# Side-chain recognition between an antibody Fv and a staphylococcal BRCT protein

The target was a BRCT domain-containing protein from Staphylococcus aureus, possibly a single domain of it. Its binding site spanned helices, loops and strands, and mixed acidic side chains with nonpolar ones.

Target sequence: MHIKSHIFYGKHICFTGALKSFTRKDIAQKITDIGSIFDHSVKKTTNYLIVGNLENLEKTHNYKKSSKIIKAEKLLNEGQDIEILSEMDFLKFL

Starting Fv: VH: QVQLQESGPGLVKPSETLSLTCTVSGSSFLFFNAHWVRQPPGKGLEGLGVIYYEGDTYYNSALMSRVTISKDNSKSQVSLKMSSLTAADTAVYYCARIVPKGERSVWGQGTTVTVSS VL: DIQMTQSPSSLSASLGDRVTISCSASQGISNYLNWYQQKPDGTVKLLIYYASNLKSGVPSRFSGSGSGTDYTLTISSLQPEDIATYYCQQSYSKPYTFGGGTKLEIK

Predicted complex (target, then binder):
């Protein structure tokens, strides 16, 4: 049963980087139970990119971004309705 | 949910510099683009400018000599400075996230600034 | 900066009327246009994004259309709660700019 009032209900969610709290299979199931759509890659319809270890990436001035982060930033700058979240912020909203 | 909260002095004298802050919560600030918009009493909405998460700024050309938008990632804050204030700068000032191709735009509740002797 | 010209500046209409508000940009904006409703209490709400997409929860009597430089907000059957000022806003070129507003009143 889906949770229609949840902020992730009906939203396309993609992940990059290792999450501390979940395997990819477990988080994909959890968001699907809420009523979200799991995206294997960043697409024009993706609403969220969740970045594992974003806090460590923030601490480095010269880090190499994943292809998913680069694509999400491009879409954000083109005006698409996409939000890039740290794992910490994502967990607050689950 | 993303929440935006403006704060500032309320009353400012002519010729002084306005300083406003917008505190962002409910999102990862590192990737947050923030707009400033104002509305003088009885008048329409006027965009002042935007700061992109990388730090790039784009200003209303009529105001760009007086307006500076900056950000502080450690405080999750965006700031607006406007110099050489006149009575015409009396307005409600909003910060906002504006999404061109989606519905998840968010506006703060606004803060009223009165420019008066 | 892209200039947004909105007409009419004010409008008085009867309940049940079809209401049309026009917005013209100084250059093509490729459907990068939002419509907002501002209630008398000052609250600003998004109605339409990307020219024609209705925000979730907005009544279906609201619709948006247009292309290029010319865009229209339509209320198919005016209701009492539609008393507000309506703004168009382009998001094609930074900084984003607004139309002058249309104040809608009921006769």
């Amino acid at each position: 049963m889906h949770i229609k009032s949840h902020i992730f209900y009906g939203k396309h969610i993609c992940f990059t980087g290792a999450l501390k709290s979940f395997t990819r299979k477990d988080i994909a199931q959890k968001i699907t139970d809420i009523g979200s759509i799991f995206d294997h890659s960043v697409k024009k319809t993706t609403n969220y990119l969740i970045v594992g270890n974003l806090e460590n990436l923030e601490k480095t001035h010269n880090y190499k971004k994943s292809s998913k982060i680069i694509k999400a930033e491009k879409l954000l700058n083109e005006g698409q309705d996409i939000e890039i979240l740290s794992e910490m912020d994502f967990l607050k909203f689950l | 949910q993303v929440q935006l909260q403006e704060s500032g002095p309320g009353l400012v004298k002519p010729s002084e510099t306005l300083s406003l802050t917008c505190t962002v919560s409910g999102s990862s600030f590192l990737f947050f683009n923030a707009h400033w918009v104002r509305q003088p009493p009885g008048k329409g909405l006027e965009g002042l400018g935007v700061i992109y998460y990388e730090g790039d700024t784009y200003y209303n050309s009529a105001l760009m000599s007086r307006v500076t938008i900056s950000k502080d990632n450690s405080k999750s804050q965006v700031s607006l400075k406007m110099s050489s204030l006149t009575a015409a700068d009396t307005a409600v000032y909003y910060c906002a996230r504006i999404v061109p191709k989606g519905e998840r735009s968010v506006w703060g509740q606004g803060t009223t600034v009165t420019v008066s002797s | 900066d892209i200039q947004m010209t909105q007409s009419p500046s004010s409008l008085s209409a009867s309940l049940g009327d079809r209401v049309t508000i026009s917005c013209s940009a100084s250059q093509g904006i490729s459907n990068y246009l939002n419509w907002y409703q501002q209630k008398p209490d000052g609250t600003v709400k998004l109605l339409i994004y990307y020219a024609s997409n209705l925000k979730s929860g907005v009544p279906s009597r609201f619709s948006g259309s247009g292309s290029g430089t010319d865009y229209t907000l339509t209320i198919s059957s005016l209701q009492p709660e539609d008393i507000a000022t309506y703004y168009c806003q382009q998001s094609y070129s930074k900084p984003y700019t607004f139309g002058g507003g249309t104040k809608l009143e009921i006769k």

Binder residues carry H: or L: for the heavy or light chain, and target residues have no prefix. Numbering is sequential along each chain. All structures and changes in binding described here were computed, not measured. Each mutant was compared with the parent, the best design up to that point.

## H:Ser27 to Arg

With H:Ser27 to Arg, predicted binding came out weaker than the parent's. In CDR-H1, serine had hydrogen-bonded to Glu83. Arginine formed a salt bridge there and reached Phe93, but H:Arg97 switched its own bridge from Glu83 to Asp81, and H:Ser28 lost its bond to the Ser86 backbone. The larger side chain apparently made its contacts at its neighbours' expense.

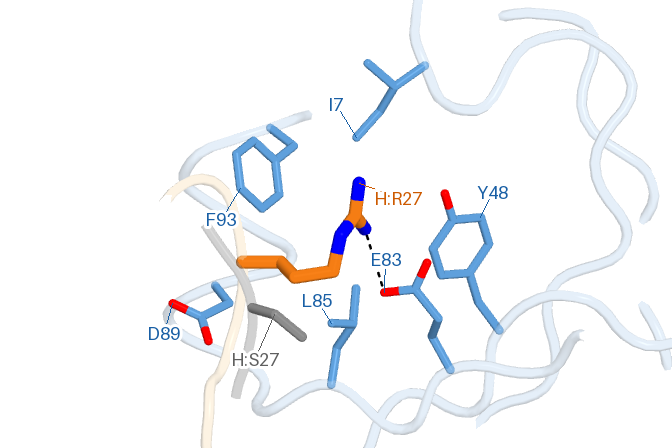
H:Ser27 to Arg near Glu83 and Phe93, with the old side chain gray, the new one orange and target residues blue. These views use one predicted model apiece and draw its polar contacts as dashes; only those that persist from model to model count as bonds in the text.

## H:Arg104 to Tyr

The H:Arg104 to Tyr mutant was expected to bind far less avidly than the parent. This CDR-H3 arginine had formed salt bridges with Asp81 and Glu83, and hydrogen bonds to Tyr48 and the backbones of Asn47 and Asp81. The mutant could not be placed reliably on the target, plausibly because a neutral side chain could not sustain that network.

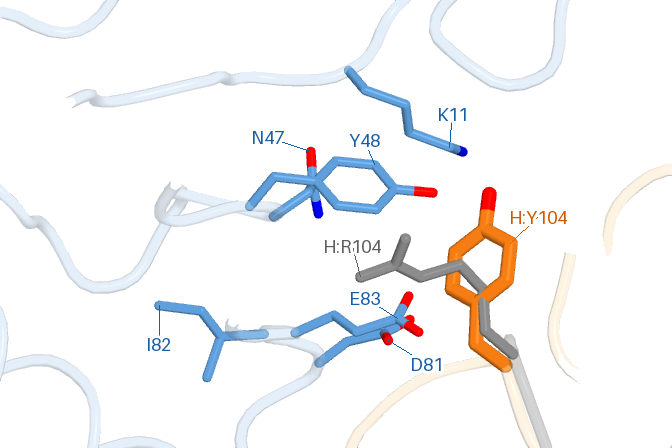
H:Arg104 to Tyr, laid onto the parent's pose beside Asn47, Tyr48, Asp81 and Glu83.

## H:Phe31 to Ile

The binder bearing H:Phe31 to Ile was predicted to hold the target much less well than the parent. The CDR-H1 ring had rested against Leu54, Glu73 and Ile84, and no dependable complex emerged without it. Isoleucine is also hydrophobic, which suggested that the ring's size and flat shape mattered.

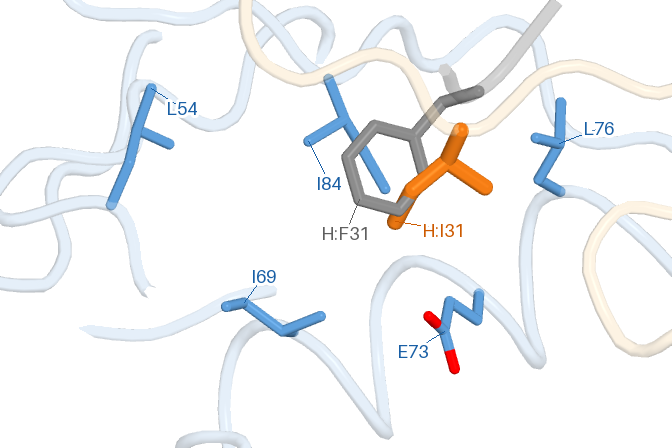
H:Phe31 to Ile among Leu54, Glu73 and Ile84.

## H:Ser27 to Asp

Consider H:Ser27 to Asp, which badly hurt predicted binding. A carboxylate replaced the hydroxyl that had bonded to Glu83, and the binding geometry became uncertain. Repulsion between the two acids was a likely cause.

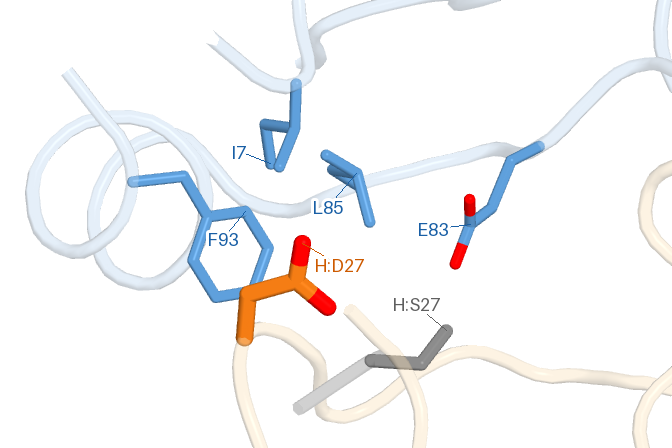
H:Ser27 to Asp, superimposed on the parent's pose near Glu83, Leu85 and Phe93.

## H:Tyr53 to Met

Introducing H:Tyr53 to Met lowered the computed affinity. In CDR-H2, tyrosine had lain against the helical residues Glu73 and Leu76 and hydrogen-bonded to Glu73. With methionine the binder shifted, and the new residue touched Ile69 and Glu73 while its backbone bonded to Tyr63. These contacts seemed a poor exchange for a ring and hydroxyl matched to the helix.

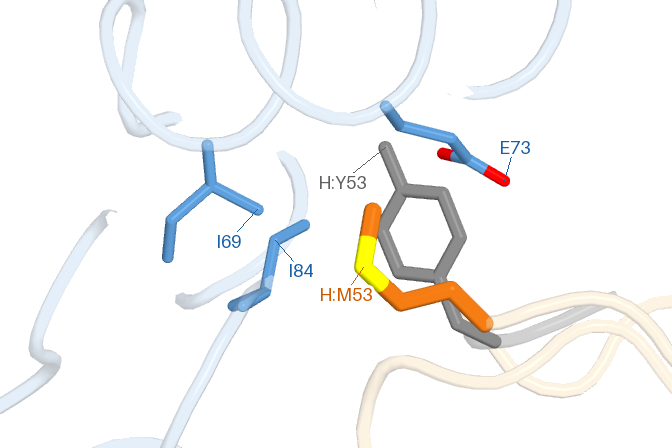
H:Tyr53 to Met near Ile69, Glu73 and Ile84, with the parent laid onto the new pose.

## H:Tyr53 to Ser

With H:Tyr53 to Ser, modelled binding came out far weaker than the parent's. No trustworthy pose was found. Serine kept a hydroxyl, but was probably too short to deliver it to Glu73 or to cover Leu76 as the ring had.

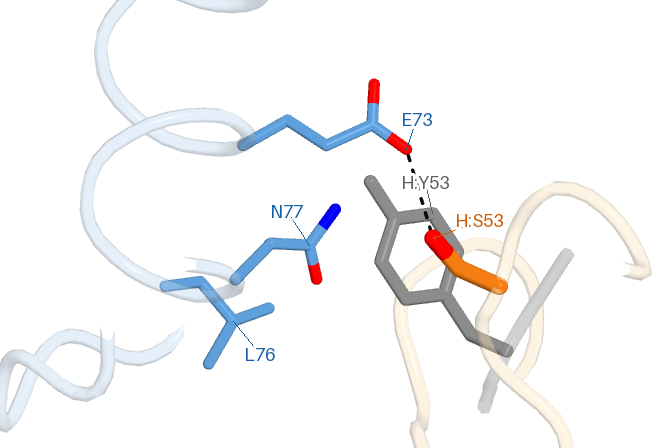
H:Tyr53 to Ser beside Glu73, Leu76 and Asn77.

## H:Leu30 to Asn

The H:Leu30 to Asn mutant was expected to bind less avidly than the parent. Leucine in CDR-H1 had leaned on Glu58, whereas asparagine found no lasting partner. The contact of H:Phe31 with Leu54 also disappeared, as did hydrogen bonds from H:Ser28 to Ser86 and H:Tyr53 to Glu73. A larger, less polar side chain here may have steadied the surrounding interface.

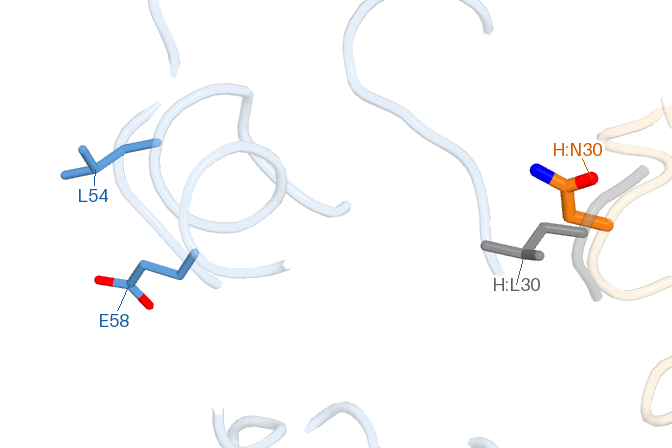
H:Leu30 to Asn near Leu54 and Glu58.

## H:Tyr53 to Lys

The binder bearing H:Tyr53 to Lys was predicted to hold the target far less well than the parent. Although lysine could in principle pair with Glu73, it made no persistent target contact. H:Ser28 also left Leu85, Ser86 and Asp89 for Glu58. Complementary charge was apparently no substitute for tyrosine's fit.

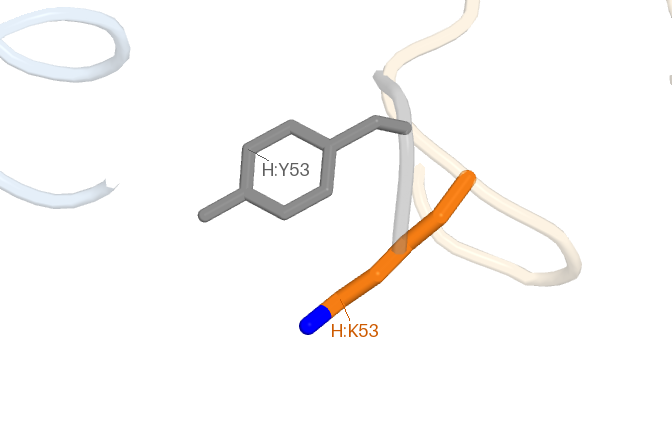
H:Tyr53 to Lys, with the parent laid onto the new pose and no target residue near enough to draw.

## H:Tyr52 to Arg

Consider H:Tyr52 to Arg, which helped predicted binding. This CDR-H2 tyrosine had only grazed Asn77, whereas arginine hydrogen-bonded to it and left the other contacts intact. Its long, flexible side chain probably brought a donor within reach of the amide, and its charge may have suited the acidic surroundings. This mutant became the parent.

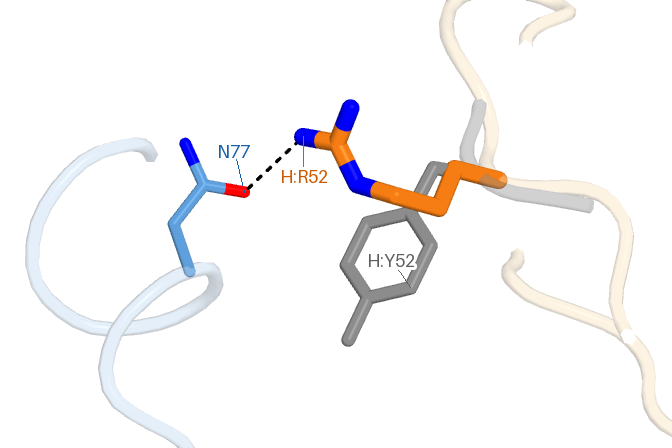
H:Tyr52 to Arg beside Asn77.

## H:Ser28 to Thr

Introducing H:Ser28 to Thr left the computed affinity about unchanged. Like serine, threonine at this CDR-H1 position touched Leu85 and hydrogen-bonded to Asp89 and the Ser86 backbone, although H:Arg97 no longer packed against Glu83. The extra methyl group offered no evident benefit, and serine was kept.

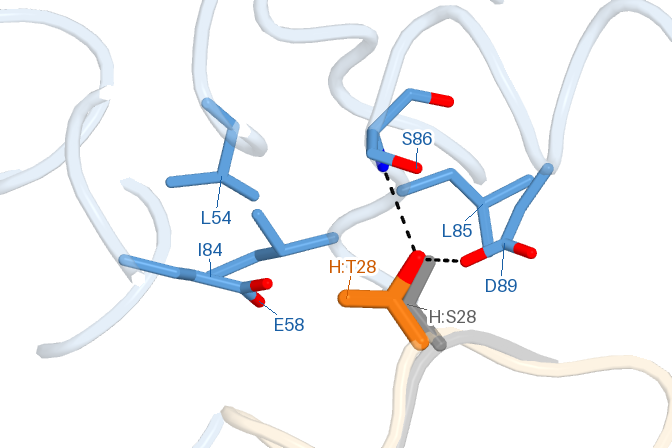
H:Ser28 to Thr near Leu85, Ser86 and Asp89.

## H:Phe31 to Met

With H:Phe31 to Met, predicted binding came out far weaker than the parent's. Methionine still met Glu73 and Ile84, but both it and H:Leu30 lost touch with Leu54, and the hydrogen bond of H:Tyr53 moved from Glu73 to Asn77. As with isoleucine, a nonaromatic side chain seemed unable to fill the ring's space.

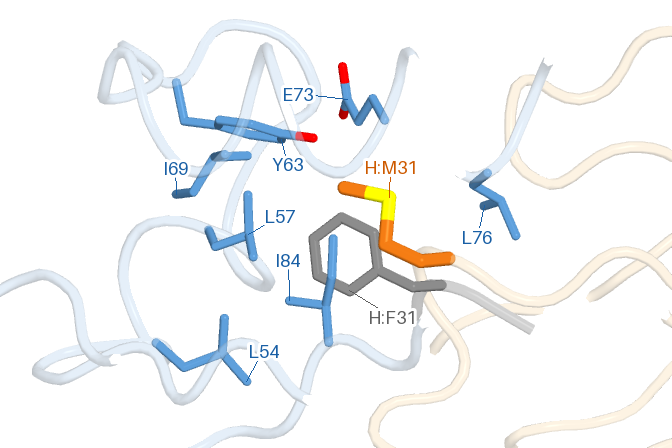
H:Phe31 to Met among Leu54, Glu73 and Ile84.

## H:Ser27 to Phe

The H:Ser27 to Phe mutant was expected to bind less avidly than the parent. The ring traded serine's hydrogen bond for contact with Tyr48, Glu83, Leu85 and Phe93. Meanwhile H:Ser28 lost its bond to Ser86, and H:Arg104 its salt bridge to Glu83. As with arginine, bulk here appeared to disturb more than it added.

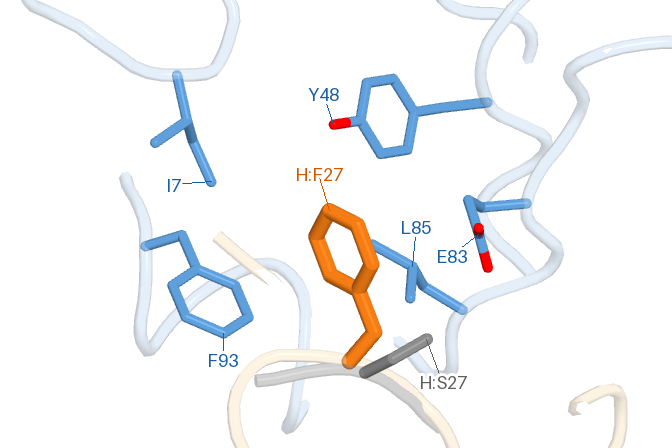
H:Ser27 to Phe near Tyr48, Glu83, Leu85 and Phe93.

## H:Ser28 to Gly

The binder bearing H:Ser28 to Gly was predicted to hold the target about as well as the parent. Glycine gave up the hydrogen bonds to Ser86 and Asp89 and merely brushed the surface. Those bonds may have been worth little, since polar groups must shed water to form them. The edit was not carried forward.

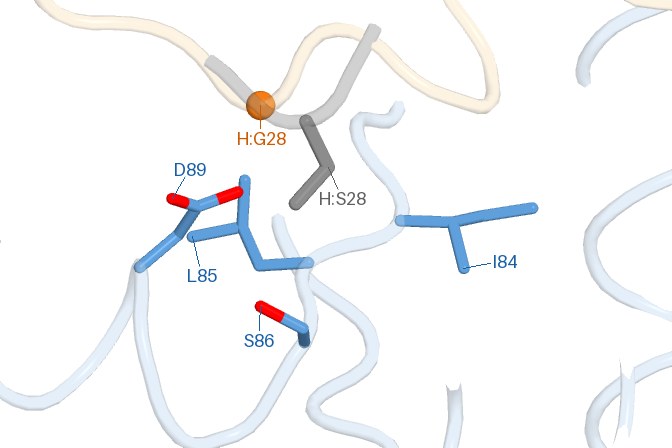
H:Ser28 to Gly beside Leu85, Ser86 and Asp89.

## H:Lys101 to Leu

Consider H:Lys101 to Leu, which severely hurt predicted binding. The CDR-H3 lysine had lain against Gly79 and Gln80, with a backbone-to-backbone hydrogen bond to Gly79. The mutant had no reliable pose. Since leucine could form the same backbone bond, the contacts did not explain so large a loss, though removing a positive charge near an acidic surface may have contributed.

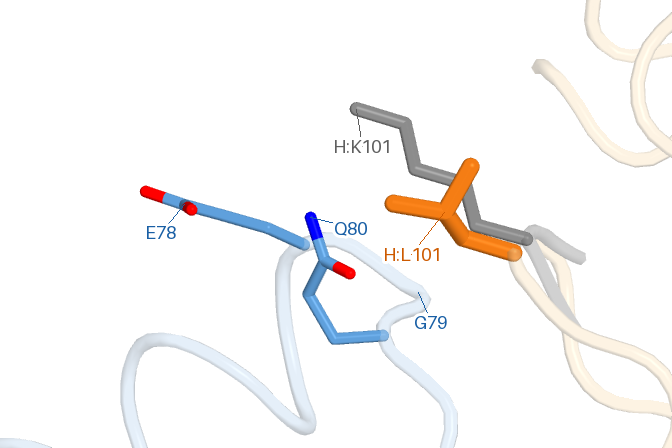
H:Lys101 to Leu, laid onto the parent's pose beside Glu78, Gly79 and Gln80.

## H:Leu30 to Tyr

Introducing H:Leu30 to Tyr raised the computed affinity. In this parent, leucine had touched Leu54. Tyrosine instead lay against Leu57 and Glu58, and H:Phe31 likewise exchanged Leu54 for Leu57, while H:Arg97 lost its packing against Glu83. Two adjacent rings may have covered this patch more fully. The mutant became the parent, retaining H:Arg52.

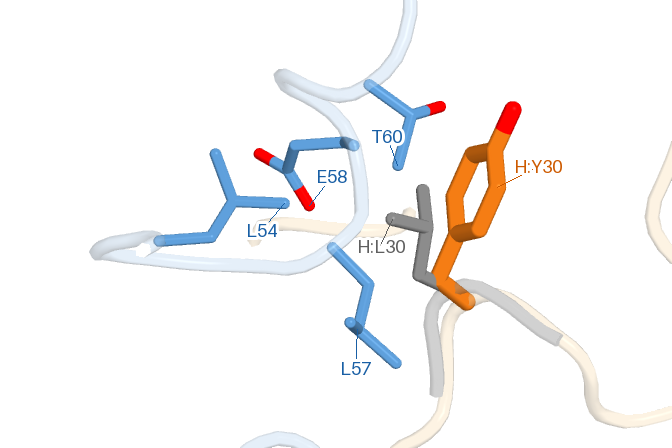
H:Leu30 to Tyr near Leu54, Leu57 and Glu58.

## H:Ser27 to Ala

With H:Ser27 to Ala, modelled binding came out about equal to the parent's. Alanine made only glancing contact and could not hydrogen-bond to Glu83, and L:Tyr32 lost its bond to the Glu78 backbone. Being small and uncharged thus seemed to matter more here than having a hydroxyl. The parent kept serine.

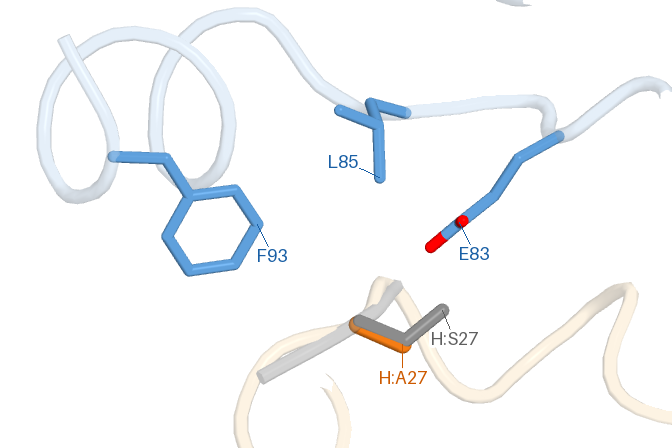
H:Ser27 to Ala beside Glu83, Leu85 and Phe93.

## H:Arg104 to Ala

The H:Arg104 to Ala mutant was expected to bind far less avidly than the parent. Truncation removed the side chain that had engaged Asn47, Tyr48 and Asp81, and no credible complex was obtained. Together with the tyrosine mutant, this pointed to a need for arginine's charge and hydrogen-bond donors.

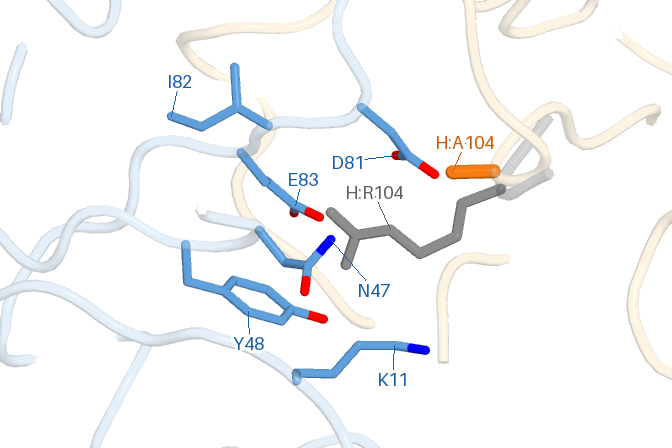
H:Arg104 to Ala, superimposed on the parent's pose near Asn47, Tyr48 and Asp81.

## H:Arg97 to Ser

The binder bearing H:Arg97 to Ser was predicted to hold the target much less well than the parent. This CDR-H3 arginine had formed a salt bridge with Glu83, and without it the binder's placement was uncertain. Serine presumably lacked both the reach and the charge required.

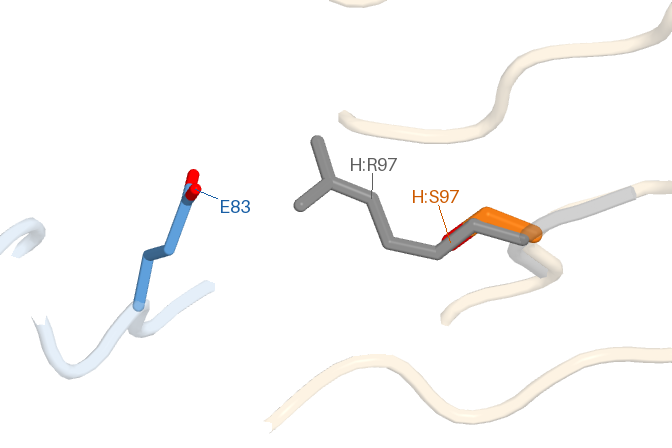
H:Arg97 to Ser, laid onto the parent's pose beside Glu83.

## The final design

The best design combined H:Tyr52 to Arg with H:Leu30 to Tyr, and its predicted binding was far stronger than that of the starting Fv.

Final Fv: VH: QVQLQESGPGLVKPSETLSLTCTVSGSSFYFFNAHWVRQPPGKGLEGLGVIRYEGDTYYNSALMSRVTISKDNSKSQVSLKMSSLTAADTAVYYCARIVPKGERSVWGQGTTVTVSS VL: DIQMTQSPSSLSASLGDRVTISCSASQGISNYLNWYQQKPDGTVKLLIYYASNLKSGVPSRFSGSGSGTDYTLTISSLQPEDIATYYCQQSYSKPYTFGGGTKLEIK

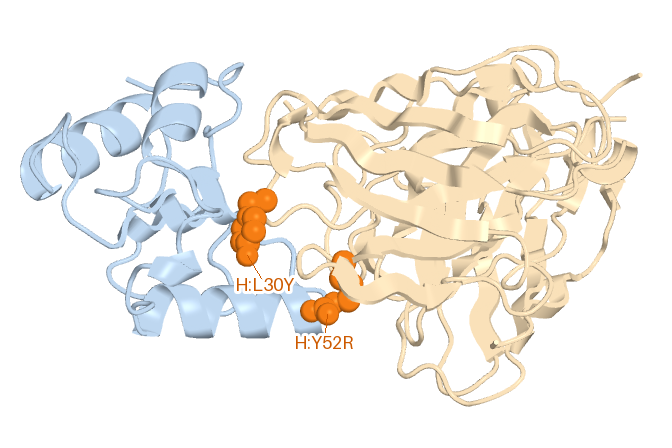
The final complex, with the target pale blue, the binder pale orange and the changed side chains, H:Tyr30 and H:Arg52, as orange spheres.

## What the target wants from a binder

The predictions favored a heavy-chain interface with positive charge along the target's acidic loop and strand: H:Arg104 at Asp81, H:Arg97 at Glu83 and H:Lys101 beside Gly79 and Gln80. Every neutral replacement tried at these positions was very costly.

They also favored aromatic rings, with H:Tyr30 against Leu57 and Glu58, H:Phe31 among Leu57, Glu73 and Ile84, and H:Tyr53 across Glu73 and Leu76. Nearby, Asn77 was best served by a long hydrogen-bond donor, H:Arg52.

H:Ser27 tolerated alanine, and H:Ser28 tolerated threonine or glycine, so small neutral residues sufficed at both. The predictions argued against bulk or negative charge in place of H:Ser27, asparagine in place of H:Tyr30, and loss of the ring at H:Phe31 or H:Tyr53. New contacts alone did not ensure better predicted binding, particularly when they displaced an existing salt bridge.